# An antibody Fv against a bacterial transcriptional repressor

Target sequence: MLTKWRKLVLDVINSSEKPLNAEDIYRLNNFKPNLSTVYRALNYLEKKSYISSVSFDGGTKYYFSKDKHFHFLYCTNCGKIEVFEECMASELEKKIKSKFGYLITDHVFYFKGLCKKCRKEVKGNE

Starting Fv: VH: QVQLKQSGPGLVQPSQSLSITCTVSGFSLTSSFVHWVRQSPGKGLEWLGVIFLMGMTDYNTPFTSRLSINKDNSKSQVFFKMNSLQSNDTAIYYCARSQLQDFGVLDYWGQGTLVTVSA VL: DILLTQSPVILSVSPGERVSFSCRASQSVDDFLHWYQQRTNGSPRLLIKYASQSADGIPSRFSGSGSGTDFTLSINSVESEDIADYYCQQDLGEPTTFGAGTKLELK

Folding the sequences together gives this model.
């Protein structure tokens, strides 16, 4: 059973086209509920498998809908996050199942690199 | 490894303020939360507040008017200040860490600071 | 605030005995219930998180169970170093709250 605030946080995440951190959710809800409540709701929702999360550099977690097949590009220079949905996981899952015998139930992956803007800055300095 | 070290015990006069510095090592204040909890004979363990990664804070309702938590990430220090102390504020004050995935789980605690408010 | 009631207040045991600590919540906290040990003159030490998950470096003799409103911490063979106060914490409701503790002592 989801409380008022858990439903609100879940709805914000499910309606977002990109992953959100706790402070993004707090701001999107006009600073309501308080930030501790947002974090407790996120912890609950993740533990109960309503949402998924990713952390790129060991810092802030970003949360996204369990129902969306999101993959991420993370810029190591400016921290920009972009989403893509193209997935070749079926071929990789076949290989992994064959090699290790696992039943694959979920995956989360992302790439690290430099975004278009940050690439230009690096090239411009060389 | 992970450590939280607090400034030493204090004797405080009624109506004065309390300041405690919590110096952390083995983790970054940009990736973990620091909570404050006190322990008194009358109320036991009592959560006081938390400072978030980017410096926002939440305080337990009874303390919102007199509690201020700040930090300096580059110095790995968290600063606790509470105003208008009375005798029932006599307690051991702790700073404690939690990680992003386990917000309310206090996995490492400081050694505590005994604060006595004189009558 | 969610009230946590710990019982008994004091447990007296001999080394090697099995002991159980009870924590009852005034409303459901699901499995968002954590256990801490505090030795004399020491700080709280995390033992169990989320009712049953052992924290890093905790001896296997400590285990936890329960969900909802009734929770149990168990030590299957008490050692002298286990003499301490034990506290439960709920972290589902606002604010997070702690029980009053149970003291474990030697006979």
């Amino acid at each position: 059973m989801l409380t008022k605030w858990r439903k609100l946080v879940l709805d914000v995440i499910n309606s977002s086209e990109k992953p959100l951190n706790a402070e993004d959710i707090y701001r999107l809800n006009n600073f309501k509920p308080n930030l501790s409540t947002v974090y407790r709701a996120l912890n609950y929702l993740e533990k109960k498998s309503y949402i998924s999360s990713v952390s790129f550099d060991g810092g802030t977690k970003y949360y996204f809908s369990k129902d969306k097949h999101f993959h991420f590009l993370y810029c190591t220079n400016c921290g920009k996050i972009e989403v893509f949905e193209e997935c070749m996981a079926s071929e990789l899952e076949k290989k992994i199942k064959s090699k290790f015998g696992y039943l694959i139930t979920d995956h989360v992956f992302y790439f690290k690199g430099l975004c278009k803007k940050c690439r230009k800055e690096v090239k411009g300095n060389e | 490894q992970v450590q939280l070290k607090q400034s030493g015990p204090g004797l405080v006069q009624p109506s004065q303020s309390l300041s405690i510095t919590c110096t952390v090592s083995g983790f970054s204040l940009t990736s973990s939360f620091v909570h404050w909890v006190r322990q008194s004979p009358g109320k036991g363990l009592e959560w006081l507040g938390v400072i978030f990664l980017m410096g926002m804070t939440d305080y337990n309702t009874p303390f919102t008017s007199r509690l201020s938590i700040n930090k300096d990430n580059s110095k790995s220090q968290v600063f606790f200040k509470m105003n208008s102390l009375q005798s029932n504020d006599t307690a051991i004050y702790y700073c404690a860490r939690s990680q992003l995935q386990d917000f309310g789980v206090l996995d490492y605690w400081g050694q505590g600071t005994l604060v006595t408010v004189s009558a | 605030d969610i009230l946590l009631t710990q019982s008994p207040v004091i447990l007296s045991v001999s080394p090697g005995e099995r002991v159980s600590f009870s924590c009852r919540a005034s409303q459901s906290v699901d499995d968002f219930l954590h256990w801490y040990q505090q030795r004399t003159n020491g700080s709280p030490r995390l033992l169990i998180k989320y009712a049953s998950q052992s924290a890093d470096g905790i001896p296997s003799r400590f285990s936890g169970s329960g969900s909802g409103t009734d929770f149990t911490l168990s030590i299957n063979s008490v050692e002298s170093e286990d003499i301490a106060d034990y506290y439960c914490q709920q972290d589902l409701g606002e604010p997070t709250t702690f029980g009053a503790g149970t003291k474990l002592e030697l006979k």

The site lay mainly on the repressor's helices, around L35, S36, Y39, R40, N43, Y44 and K47, with E23 and Y26 to one side. It offered aromatic surface mixed with polar and charged groups. All structures and changes in binding described here came from computational prediction, and none was measured experimentally.

Numbering runs sequentially along each chain. Antibody residues are marked heavy or light, and unmarked residues belong to the target. Each step was made on, and compared with, the best design so far, called the incumbent.

## Heavy CDR-H3, CDR-H2 and light CDR-L2

Step 1 combined two heavy replacements, Q to L at position 101 and F to N at position 103, and predicted affinity fell sharply. Heavy Q101 had only grazed N43 and K61, whereas heavy F103 had rested against S36, Y39 and R40. The variant could not be placed reliably on the target. Loss of the ring was the likelier cause, although this step could not separate the two.

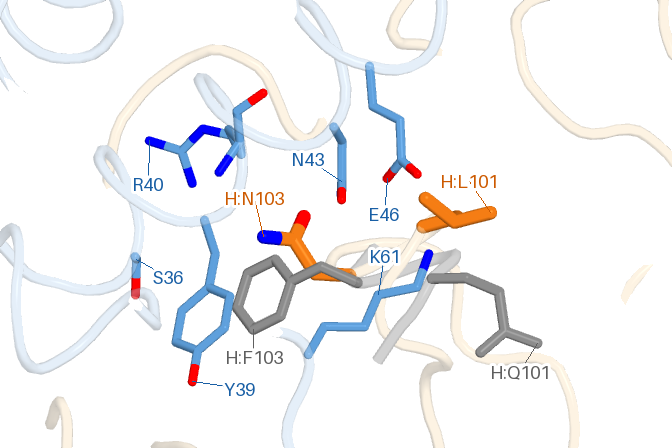
Heavy Q to L at position 101 and F to N at position 103 near S36, Y39, R40 and N43, with old side chains gray, new ones orange and target residues blue. Each close-up shows one of several predicted models, with close polar atoms joined by dashes; only those that persist from model to model count as bonds in the text.

Step 2 paired F to T at heavy position 103 with Y to E at light position 50, and greatly underperformed in silico. Light Y50 had hydrogen-bonded to N43 and lain against K47. Two aromatic contacts were removed at once, and no dependable binding mode emerged to show which mattered more.

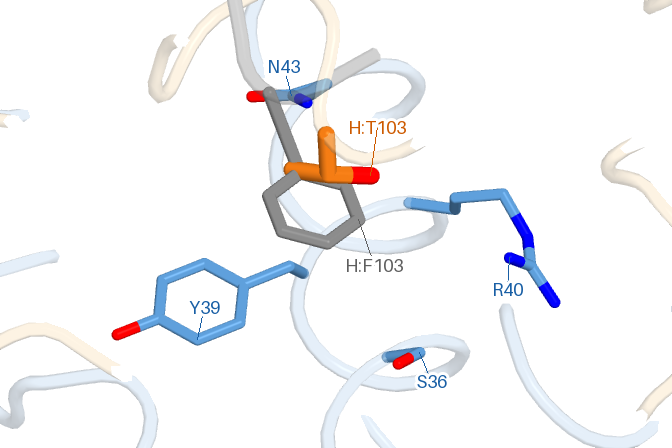
Heavy F to T at position 103, with S36, Y39, R40 and N43.

In step 3, F to L at heavy position 52 and Y to G at light position 50 had a strongly negative predicted effect. Heavy F52 had covered L35, S36 and Y39. Leucine offers less flat surface, and glycine has no side chain to reach N43 or K47. Either could have contributed, and the complex was too uncertain to interpret.

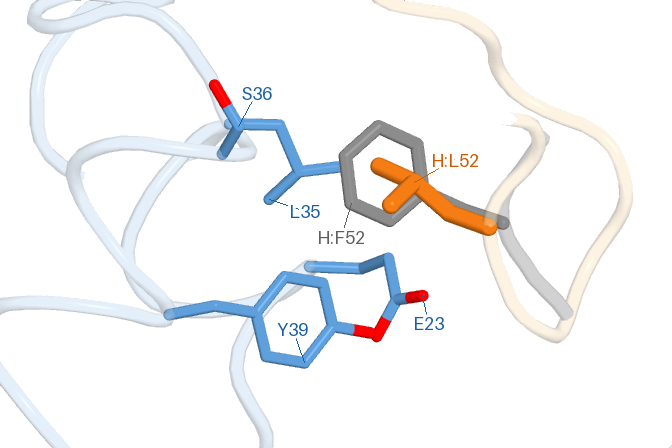
Heavy F to L at position 52, with E23, L35, S36 and Y39.

Step 4, D to N at heavy position 102, was predicted to be very harmful. The aspartate had formed a salt bridge with K47, while the variant had no well-defined placement. Asparagine keeps nearly the same shape without the charge, which suggested that negative charge mattered here.

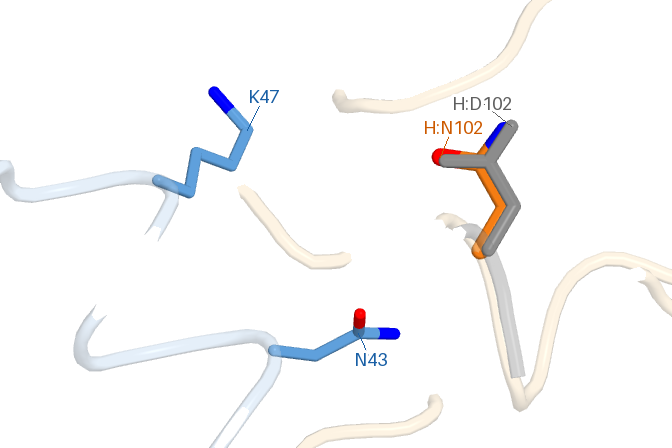
Heavy D to N at position 102, with N43 and K47.

With Y to L at light position 50 in step 5, predicted affinity decreased. Leucine could not make the tyrosine's hydrogen bond to N43 and only brushed K47. The salt bridge from heavy D102 to K47 also disappeared, so the ring may have helped position that lysine. The starting design remained the incumbent.

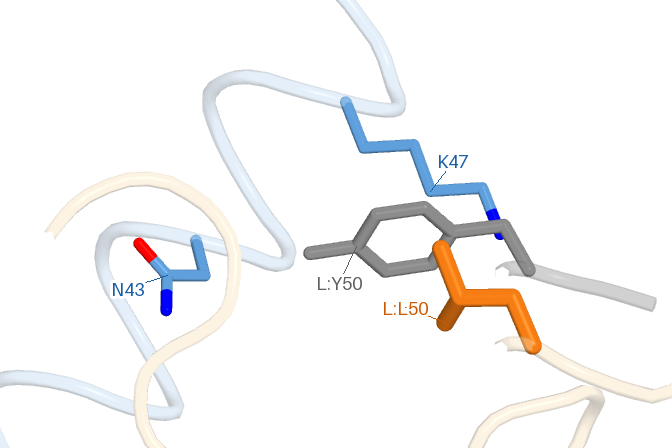
Light Y to L at position 50, with N43 and K47.

## Light CDR-L1, CDR-L3 and heavy position 103

Step 6 changed D to K at light position 30, and predicted affinity dropped steeply. The aspartate had paired with K48, and the variant yielded no trustworthy complex. Reversing the charge presumably removed an attraction to this basic patch and may have added repulsion.

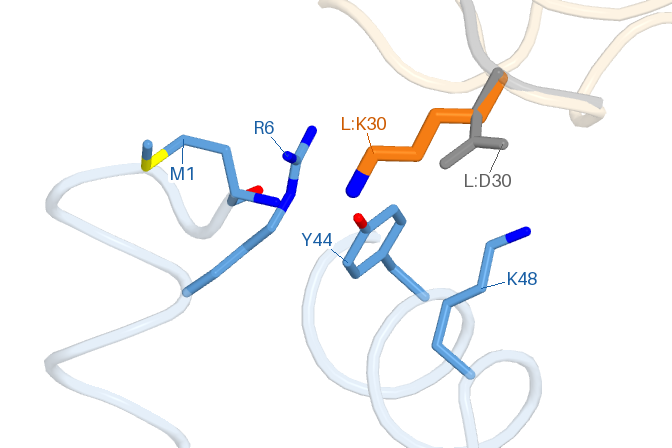
Light D to K at position 30, laid onto the earlier design's pose, with M1, R6, Y44 and K48.

Step 7 made F to N at heavy position 103 alone, and the predicted effect was strongly negative. Again no reliable placement was found. This replacement was therefore enough to produce a loss like that of step 1, probably because a small polar amide could not cover Y39 and the aliphatic part of R40.

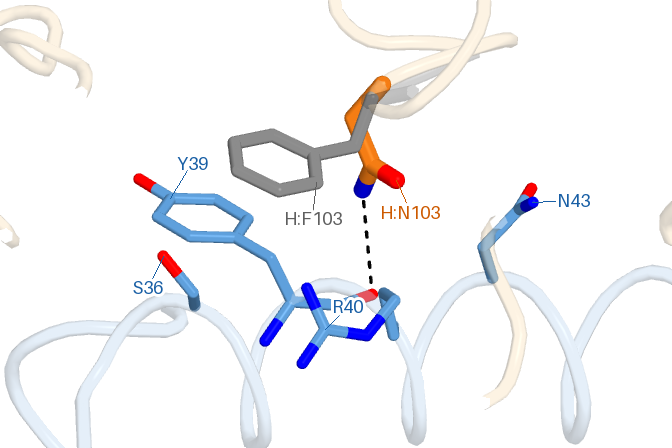
Heavy F to N at position 103, with S36, Y39, R40 and N43.

In step 8, L to F at light position 92 raised predicted affinity, and the variant became the incumbent. Phenylalanine kept the leucine's contacts with R6 and Y44 and also reached T3. Its backbone hydrogen-bonded to R6, and light D30 gained a hydrogen bond to Y44. The larger ring appeared to fill this corner of the site more fully.

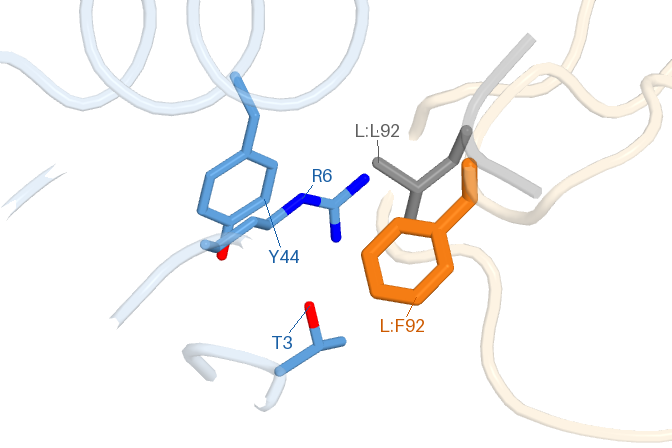
Light L to F at position 92, with T3, R6 and Y44.

Step 9, D to M at light position 30, underperformed by a wide margin in silico. The aspartate had by then been touching and hydrogen-bonding to Y44 as well as pairing with K48. The methionine variant could not be positioned with confidence. Since neutral and positive replacements both fared badly, loss of the carboxylate was the simplest explanation.

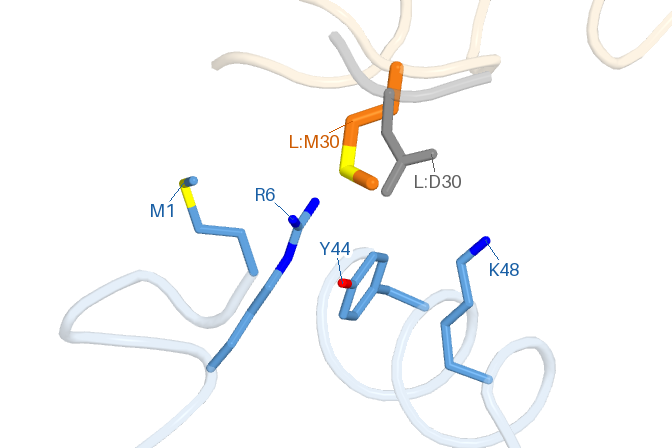
Light D to M at position 30, with M1, R6, Y44 and K48.

For step 10, F to H at light position 92, predicted affinity fell. Histidine hydrogen-bonded to R6 but gave up the packing against T3, R6 and Y44. Light D30 lost its bond to Y44, and light D30 and D31 both lost their salt bridges with K48, although heavy Q101 gained a backbone hydrogen bond to N43. A smaller, polar ring seemed a poor substitute for a hydrophobic one.

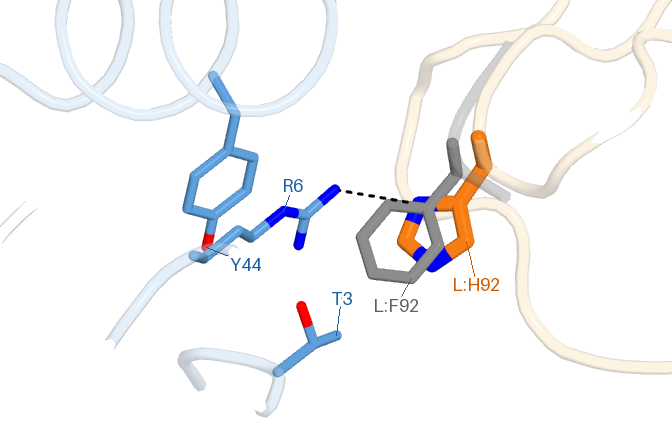
Light F to H at position 92, with T3, R6 and Y44.

## The heavy-chain loops and light position 32

Step 11 replaced F with I at heavy position 52 and was predicted to be harmful. Isoleucine still met L35 and Y39 but no longer reached S36. Heavy M56 lost contact with E23, and light D91 lost a salt bridge with R40, while light E94 settled against T37 and R40. The branched side chain probably fitted this surface less well than the flat ring.

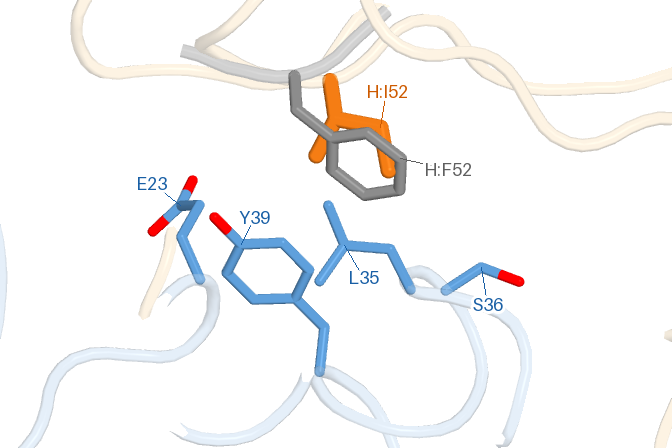
Heavy F to I at position 52, with E23, L35, S36 and Y39.

After M to E at heavy position 54 in step 12, predicted affinity increased, and the replacement joined light F92 in the incumbent. Glutamate lay against E23 as methionine had, and the salt bridge between light D91 and R40 was lost. These contacts did not explain the gain, particularly as two acidic side chains were now neighbors.

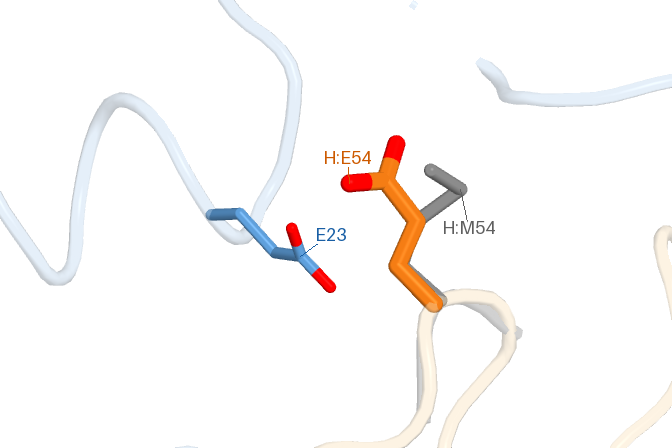
Heavy M to E at position 54, with E23.

Step 13 combined S to N at heavy position 31 with F to N at light position 32; it outperformed the incumbent in silico, and both were carried forward. Heavy N31 skimmed G58 and G59, where serine had skimmed only G58. Light N32 made no persistent contact, giving up the phenylalanine's packing on Y44.

Elsewhere, heavy L53 met T60, and the backbones of heavy L100 and F103 hydrogen-bonded to N43. Heavy D58 lost its bond to the L35 backbone and its packing on S36, and heavy L100 left K61. A small shift of the whole interface may have been responsible, but neither replacement could be credited alone.

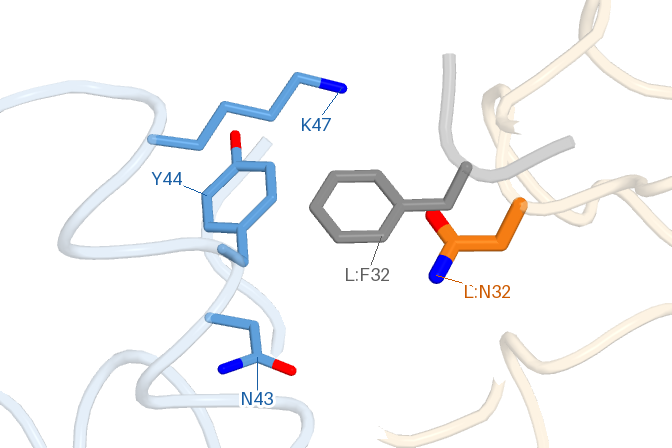
Light F to N at position 32, with N43, Y44 and K47.

In step 14, M to I at heavy position 56 and Q to G at heavy position 101 together lowered predicted affinity. Isoleucine kept the methionine's contacts with E23, Y26 and L35. Glycine exchanged marginal contacts with N43 and K61 for a backbone hydrogen bond to K47, while light E94 stopped packing against N34. The contacts gave no clear reason for the decline, though glycine may have loosened the loop.

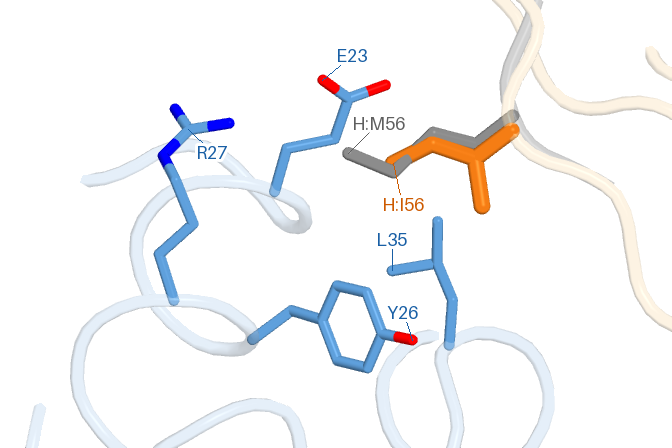
Heavy M to I at position 56, with E23, Y26, R27 and L35.

Step 15, F to V at heavy position 103, had a negative predicted effect. Valine still touched Y39 and R40 but lost S36 and the backbone hydrogen bond to N43. Heavy L100 gained contacts with Y39 and K61, and heavy L53 left T60. A small hydrophobic residue thus preserved a defined complex, where asparagine had not in an earlier background, but it seemed too short to replace the ring.

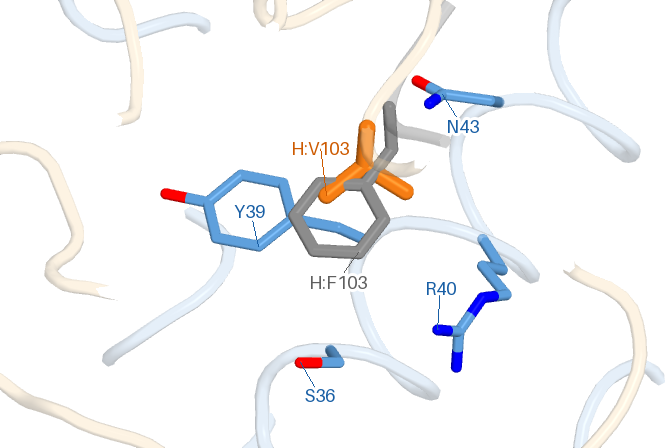
Heavy F to V at position 103, with S36, Y39, R40 and N43.

## The complete interface

The best design was the incumbent from step 13, carrying heavy N31 and E54 with light N32 and F92. Its predicted affinity was far above that of the starting Fv, and its interface was modelled with confidence.

Best design: VH: QVQLKQSGPGLVQPSQSLSITCTVSGFSLTNSFVHWVRQSPGKGLEWLGVIFLEGMTDYNTPFTSRLSINKDNSKSQVFFKMNSLQSNDTAIYYCARSQLQDFGVLDYWGQGTLVTVSA VL: DILLTQSPVILSVSPGERVSFSCRASQSVDDNLHWYQQRTNGSPRLLIKYASQSADGIPSRFSGSGSGTDFTLSINSVESEDIADYYCQQDFGEPTTFGAGTKLELK

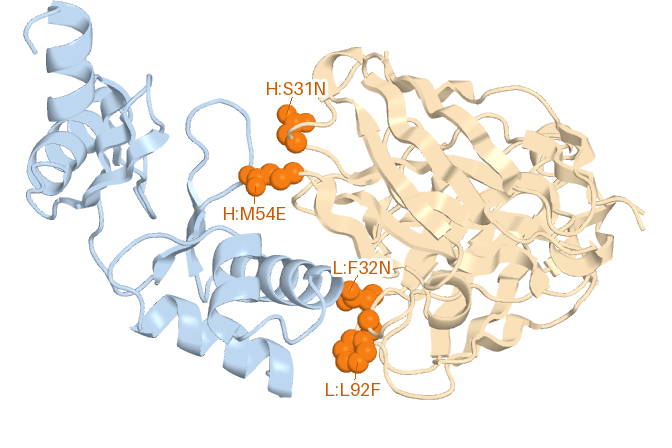
The whole final complex, with the target pale blue, the binder pale orange and side chains that differ from the start as orange spheres.

## What this target wants

The predictions favored an aromatic core over L35, S36, Y39 and R40, supplied by heavy F52 and F103 and flanked by heavy F33 and M56. They also preferred phenylalanine to leucine or histidine at light position 92, near T3, and tyrosine to leucine at light position 50.

Around that core, they favored acidic residues facing the target's basic groups. In the final model, light D30 paired with R6, and light D91 and E94 paired with R40. Heavy D58 hydrogen-bonded to S36, light E94 to N34 and T37, and the CDR-H3 backbone to N43, although heavy D58 and light D91 and E94 were never varied. Heavy D102 and light Y50 mattered in the starting design but were not among the final model's main contacts.

Heavy E54 was favored for unclear reasons, and heavy N31 and light N32 only as a pair. The changes to avoid, according to the predictions, were smaller or polar side chains in place of the rings at heavy 52 and 103 or light 50 and 92, and removal of the negative charge at light 30 or heavy 102.